Student: Which surface of the target does this nanobody cover? The target is RuvC, the bacterial crossover junction endodeoxyribonuclease.

Target sequence: MRIIGVDPGTNITGYGILDFEKPNKFKAIDFGTIKLSPKSEFNDKLTQIHIQLTALLEEFKPDAFVIEESFYGVNPKTIIKLGHARGVSILAAKLKNIPVFEYSPKEIKLAVVGNGGASKQQVQFMVRVLLKLTINLKEDEADALGAAICYTNKIKFEKNKRR

Starting nanobody: QVQLQESGGGLVQAGGSLRLSCAASGTDSSFLAAGWYRQAPGKEREFVATIISDGTIDYADSVKGRFTISRDNAKNTVYLQMNSLKPEDTAVYYCAVLLQDPRGREYWGQGTQVTVSS

The predicted pose of the binder on its target:
Amino acid sequence: MRIIGVDPGTNITGYGILDFEKPNKFKAIDFGTIKLSPKSEFNDKLTQIHIQLTALLEEFKPDAFVIEESFYGVNPKTIIKLGHARGVSILAAKLKNIPVFEYSPKEIKLAVVGNGGASKQQVQFMVRVLLKLTINLKEDEADALGAAICYTNKIKFEKNKRR
Amino acid sequence: QVQLQESGGGLVQAGGSLRLSCAASGTDSSFLAAGWYRQAPGKEREFVATIISDGTIDYADSVKGRFTISRDNAKNTVYLQMNSLKPEDTAVYYCAVLLQDPRGREYWGQGTQVTVSS
Repeated sequence: MRIIGVDPGTNITGYGILDFEKPNKFKAIDFGTIKLSPKSEFNDKLTQIHIQLTALLEEFKPDAFVIEESFYGVNPKTIIKLGHARGVSILAAKLKNIPVFEYSPKEIKLAVVGNGGASKQQVQFMVRVLLKLTINLKEDEADALGAAICYTNKIKFEKNKRR
Repeated sequence: QVQLQESGGGLVQAGGSLRLSCAASGTDSSFLAAGWYRQAPGKEREFVATIISDGTIDYADSVKGRFTISRDNAKNTVYLQMNSLKPEDTAVYYCAVLLQDPRGREYWGQGTQVTVSS
């Protein structure tokens, strides 16, 4: 089963792709960032996010698309812009008929670290450990992979309930 | 102030054994995760072994069956027992630790040299 996690941003969007066979059998397939100039026109940034995510979805053909459910800030303009970036990311998945799943930051932290109040550094370290990586993950890559790991925990519990 | 002290490195002949230790001081928090990594000259750092607080242990394929990671929570120490050493195991070995305390960050040792002569 192949999963893509996405950490959307207006200037930097993180992505992480992993294969999942069974508990503790993860393999990182690819991860990276979509970097856009802060000087680019906002609608051109949205276009590039959609184009580049679509290319990743066509190349890797994931079975699930996972994105963080919510984010907060006191700046409504920033929240709105981030909402647009999330929207074009989700649209790329839906146009490829890939199911989309959303998880809260607390759910992701609980799945990756075992503690819903985990620090960002704890999440990043645990992602590297769980995927057996050599530690050159960028923050946005680790967040994206963390979302994908959270999905694997949710489907594990659902399968166990049916049996 | 959290500090890691690595020890146990040195020169050994092929087929020999070494035991690396990594002790954390300056904290009451136990380990959430700990690991060993190594870097040979001119190469990228690579994963060797990890242990997580729930008891999960992983090894790189190149060391599986020869190396054993363990921990002593009372001493806040993680170990790497290295048996059947080969010249390709020659590297600087680094300990990395993540604490249970969510205010904590990841900590790295300064590295210990392991040299395996043929």

Tutor: It covers a helix and its flanking loops. Numbering runs sequentially along each chain, not by an antibody scheme. The target's F125, M126 and V129 form a hydrophobic patch that meets the binder's L32, A33, T50, I52, A96 and L98. Around it, the binder's CDR3 backbone hydrogen-bonds to target S119 and Q122, while binder D58 and E106 form salt bridges with target K132 and R128, respectively. All structures and outcomes here come from computational prediction, not experiment.

Student: What does L32->N + D58->E do to the binder?

Tutor: Predicted affinity falls sharply, and no reliable binding pose emerges. L32 in CDR1 rests against target M126, and D58 in CDR2 pairs with target K132. Asparagine may suit the hydrophobic patch poorly, or the longer glutamate may misplace its charge. The starting nanobody remains the working design.

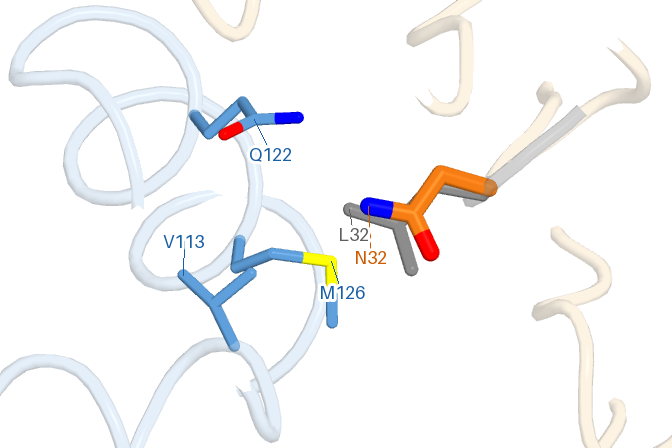
L32->N laid onto the earlier pose near target V113, Q122 and M126, with the old side chain gray, the new one orange and target residues blue. These views use one predicted model apiece and draw its polar contacts as dashes; some don't hold up in repeat predictions, and the text doesn't count them.

Student: And I57->T + L98->V + R105->K?

Tutor: This mutant is expected to enhance affinity and becomes the working design. In CDR3, the smaller V98 keeps target Q122 and F125 but gives up M126. Binder L32 gains target V113 and Q122, while I52 loses V129. Positions 57 and 105 make no steady contact before or after. Valine may let the loops settle closer, though its effect isn't isolated.

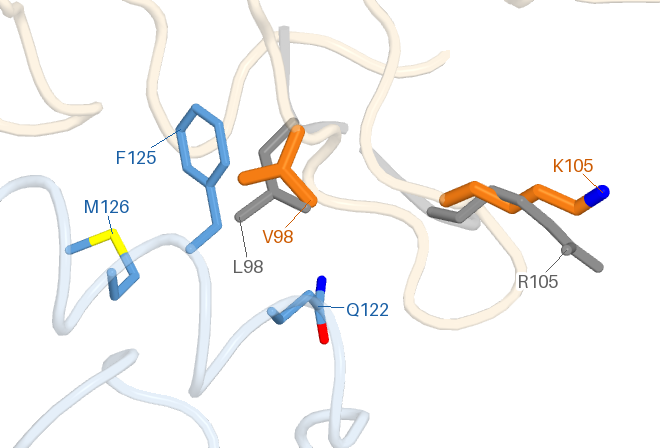
L98->V and R105->K, with target Q122, F125 and M126.

Student: How about A34->K + Y59->D + V98->N + Q100->P?

Tutor: It is predicted to be strongly deleterious, with no dependable pose. Binder A34 and Y59 only graze target F125 and K132, respectively. Asparagine puts a polar group where V98 meets F125, and proline constrains the backbone where Q100 hydrogen-bonds to target Q122. Either could be costly, as could the new charges.

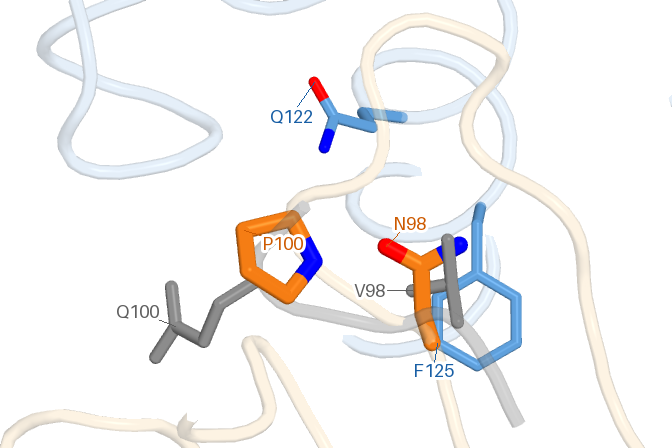
V98->N and Q100->P, with target Q122 and F125.

Student: What happens with D58->S + P102->R?

Tutor: The modelled interaction gets much weaker, and the pose becomes uncertain. Serine cannot keep D58's salt bridge to target K132. Binder P102 makes a backbone hydrogen bond to target S119, and replacing its rigid ring may loosen CDR3.

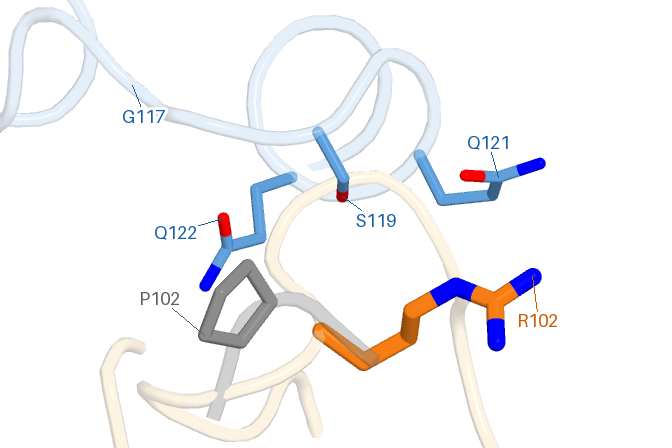
P102->R laid onto the earlier pose near target G117, S119, Q121 and Q122.

Student: And I52->L + D54->S, both in CDR2?

Tutor: Predicted affinity rises, and both join the working design. Leucine lies against target M126 just as isoleucine does, and position 54 has no steady partner either way. The contacts don't explain the gain.

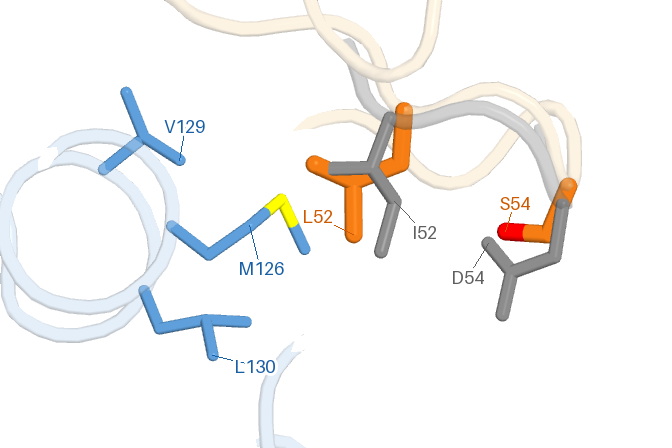
I52->L and D54->S, with target M126, V129 and L130.

Student: What about L99->F + P102->Y + E106->D in CDR3?

Tutor: That is predicted to destabilize the complex severely, leaving no trustworthy pose. Binder L99 bonds to target Q122 through its backbone, P102 now only brushes G117, S119 and Q122, and E106 touches F125 while pairing with R128. New aromatic rings might reshape the loop, or aspartate might alter the salt bridge; this mutant cannot separate those ideas.

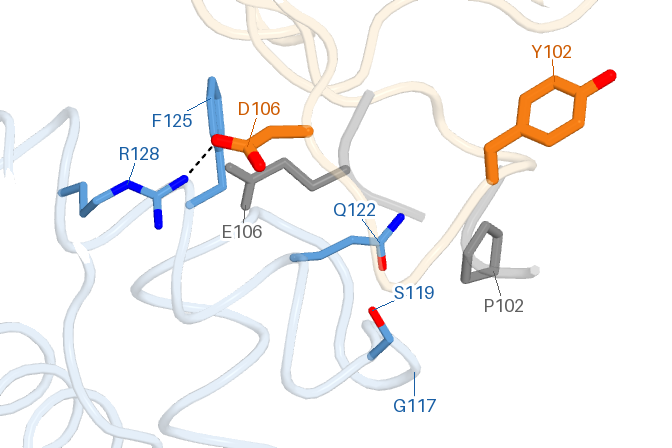
E106->D and P102->Y, with target G117, S119, Q122, F125 and R128.

Student: How does G35->S + T50->R fare?

Tutor: It is expected to reduce affinity. R50 keeps threonine's contact with target V129 and adds hydrogen bonds to the backbone of V129 and L130, but the pose shifts. Position 35 grazes V129 instead of F125, binder A33 moves from F125 to M126, L52 moves from M126 to L130, and A96 loses F125. Binder K64 also nears the like-charged target K25. The new bonds apparently don't repay the disturbed packing.

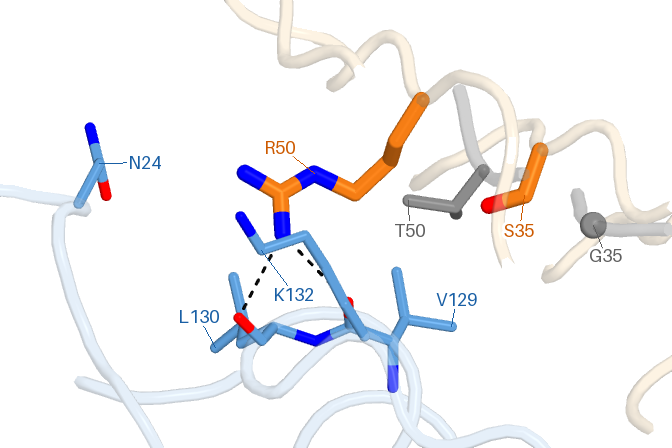
T50->R and G35->S, with target N24, V129, L130 and K132.

Student: And L99->R + D101->E + E106->D?

Tutor: Predicted affinity drops steeply, and the binder has no convincing placement. In the working design, L99's backbone bonds to target Q122, D101 skims that residue, and E106 pairs with R128. Arginine at 99 adds positive charge near a basic target surface, which is one possible cause.

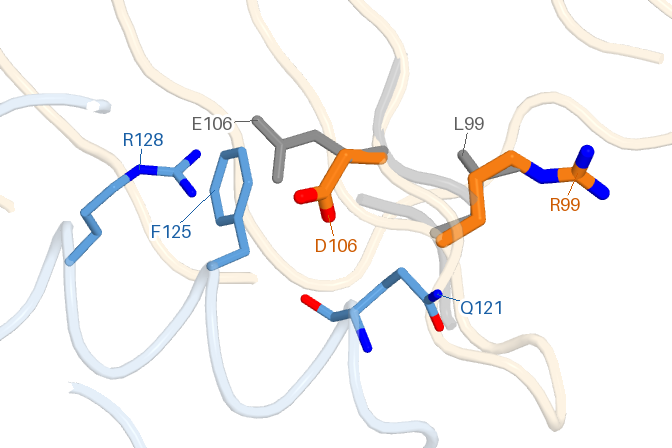
E106->D and L99->R laid onto the earlier pose near target Q121, F125 and R128.

Student: What comes of D28->V + L52->R + T56->S + Q100->S?

Tutor: A much weaker modelled interaction, without a reliable pose. Binder D28 and T56 have no steady contacts, and Q100 bonds to target Q122 through its backbone. L52 sits on target M126, so placing charged arginine against that hydrophobic side chain is a plausible problem.

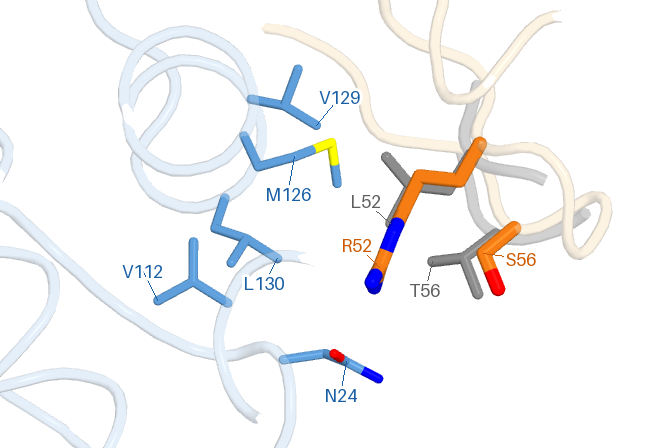
L52->R and T56->S, with target M126, V129 and L130.

Student: What about A34->L + E106->D?

Tutor: This pair is predicted to be neutral, so the working design stays. Leucine, like alanine, only grazes target F125. D106 keeps both the F125 contact and the R128 salt bridge. The shorter acid seems adequate, which points to its companion mutations in the earlier mutants that carry it.

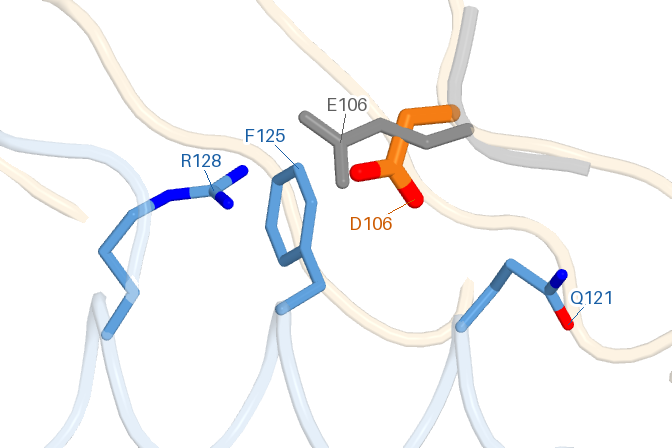
E106->D, with target Q121, F125 and R128.

Student: And L32->I + L52->P + E106->D?

Tutor: It is expected to reduce affinity greatly, and no pose can be trusted. Binder L32 fits against target V113, Q122 and M126, and L52 against M126. Since D106 can preserve E106's contacts, the likelier causes are isoleucine's different branching or proline distorting CDR2.

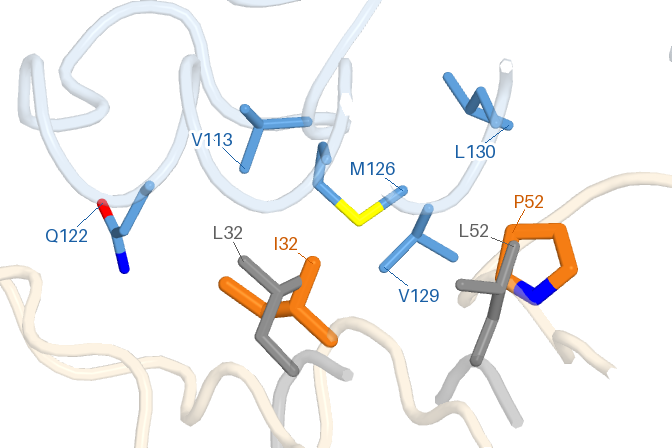
L32->I and L52->P, with target V113, Q122, M126, V129 and L130.

Student: How about L32->A + G35->S + D58->Y?

Tutor: The complex is predicted to be far less stable, with its pose unresolved. Alanine removes most of the side chain that meets target V113, Q122 and M126. Serine adds bulk where G35 skims F125, and tyrosine lacks the charge to pair with K132. Any of these may contribute.

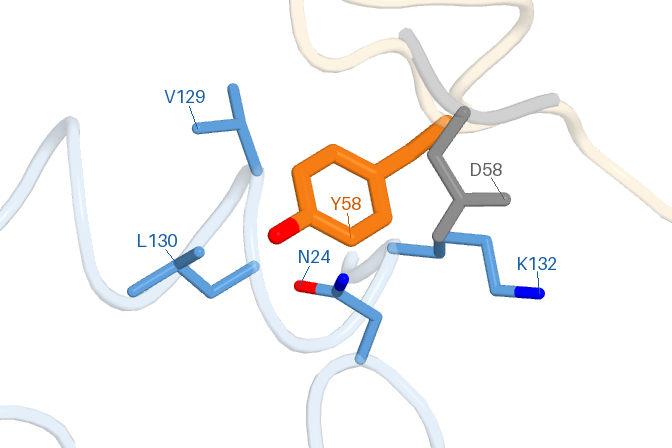
D58->Y laid onto the earlier pose near target N24, V129, L130 and K132.

Student: What does D28->V + A34->Y + T56->S + R103->E do?

Tutor: The modelled interaction gets stronger, and this becomes the working design. None of the new side chains touches the target steadily, and position 34 loses its faint F125 contact. The binder's framework engages instead: E44 hydrogen-bonds to target T134 and lies against N136, and R45 forms a backbone-to-backbone hydrogen bond with I135. Binder L32 and L52 lose their packing against M126. The benefit looks indirect and can't be assigned to one mutation.

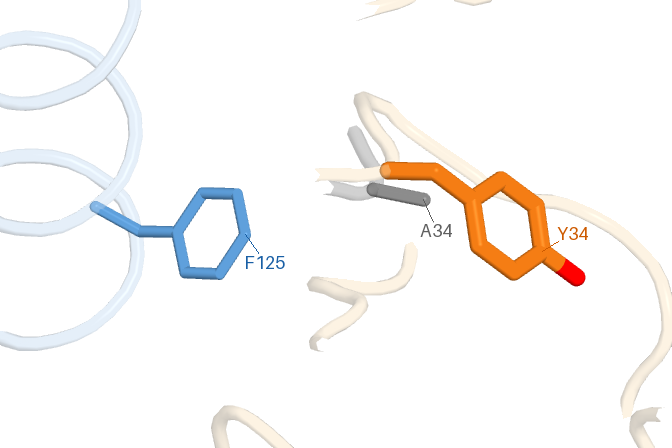
A34->Y, with target F125.

Student: And T50->S + L52->F + D101->E + E106->Q?

Tutor: It is predicted to be highly deleterious and yields no credible pose. Glutamine removes the charge that pairs with target R128, and serine trims the side chain touching V129. Phenylalanine adds bulk where L52 now only brushes M126, V129 and L130, while glutamate replaces D101, whose backbone now bonds to Q122. The lost salt bridge is one suspect among several.

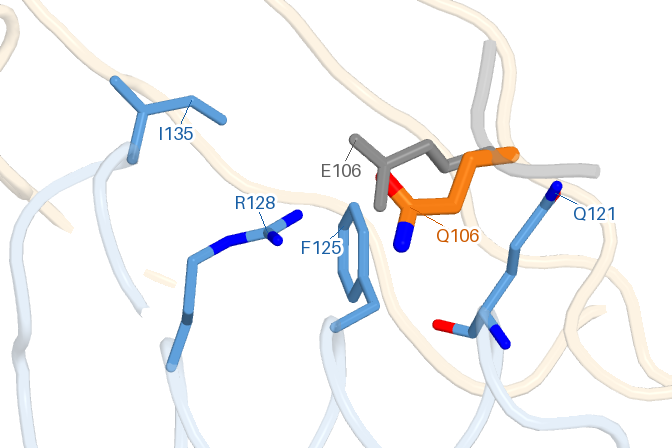
E106->Q, with target Q121, F125, R128 and I135.

Student: What about T50->M + L99->I?

Tutor: Predicted affinity falls a long way. M50 still meets target V129, and I99 keeps the backbone bond to Q122, but binder E44 loses T134 and N136. The changed side chains may nudge the framework away from that loop, though the local contacts don't show how.

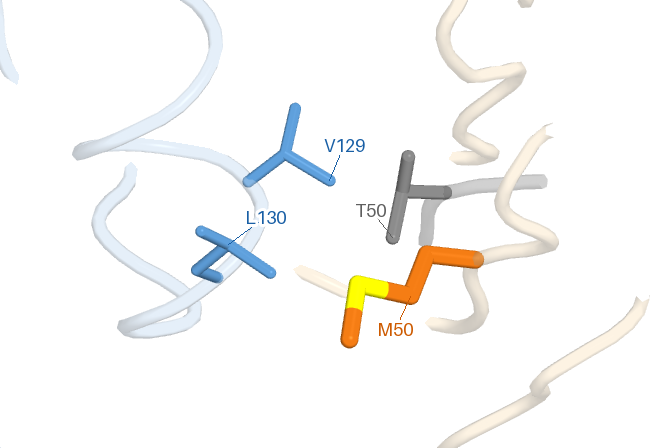
T50->M, with target V129 and L130.

Student: And T50->F + V98->L?

Tutor: The modelled interaction weakens. F50 adds target L130 to its V129 contact, and L98 reaches M126 as well as Q122 and F125. However, binder L32 loses V113 and Q122, and A33 loses F125. The larger side chains seem to gain contacts at CDR1's expense.

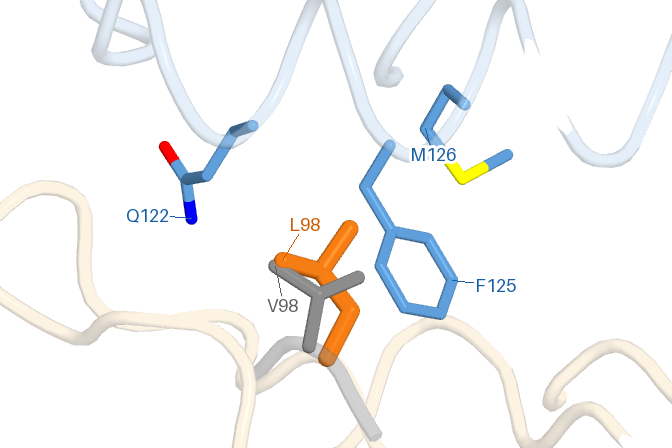
V98->L, with target Q122, F125 and M126.

Student: Which design comes out best overall?

Tutor: The working design, carrying D28->V + A34->Y + I52->L + D54->S + T56->S + I57->T + L98->V + R103->E + R105->K. Its predicted affinity is far above the starting nanobody's, and its modelled interface is confident.

Final sequence: QVQLQESGGGLVQAGGSLRLSCAASGTVSSFLAYGWYRQAPGKEREFVATILSSGSTDYADSVKGRFTISRDNAKNTVYLQMNSLKPEDTAVYYCAVVLQDPEGKEYWGQGTQVTVSS

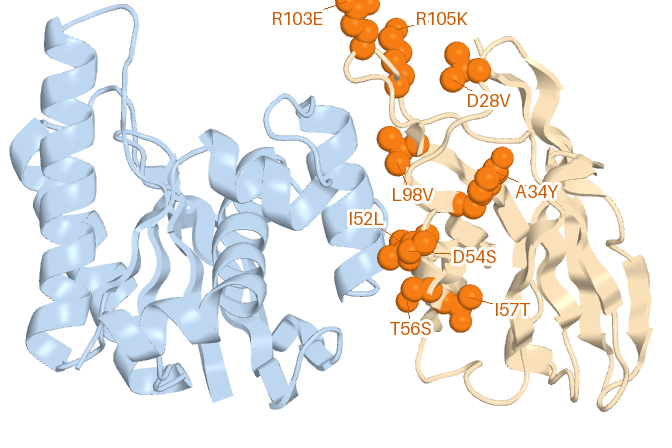
The whole final complex, with the target pale blue, the binder pale orange and side chains that differ from the start as orange spheres.

Student: So what does this target want from a binder?

Tutor: The predictions favor compact side chains over target F125, M126 and V129: binder A33, T50, A96 and V98, with leucine at 32 reaching V113 and Q122. They favor acids at 58 and 106 for target K132 and R128, with aspartate at 58 and either acid at 106. They also favor a CDR3 shape that lets the backbone at 99 and 101 bond to Q122. The framework completes the interface, with F47 against target V129 and K132, and E44, R45 and W108 along the loop from T134 to N136.

The predictions disfavor mutants that enlarge position 50, replace L32 or P102, put arginine or proline at 52, or remove either acid's charge. These changes all come with companions, so each warning is an inference. Extra contacts at one position seem to be a poor trade when they pull neighboring residues off the helix.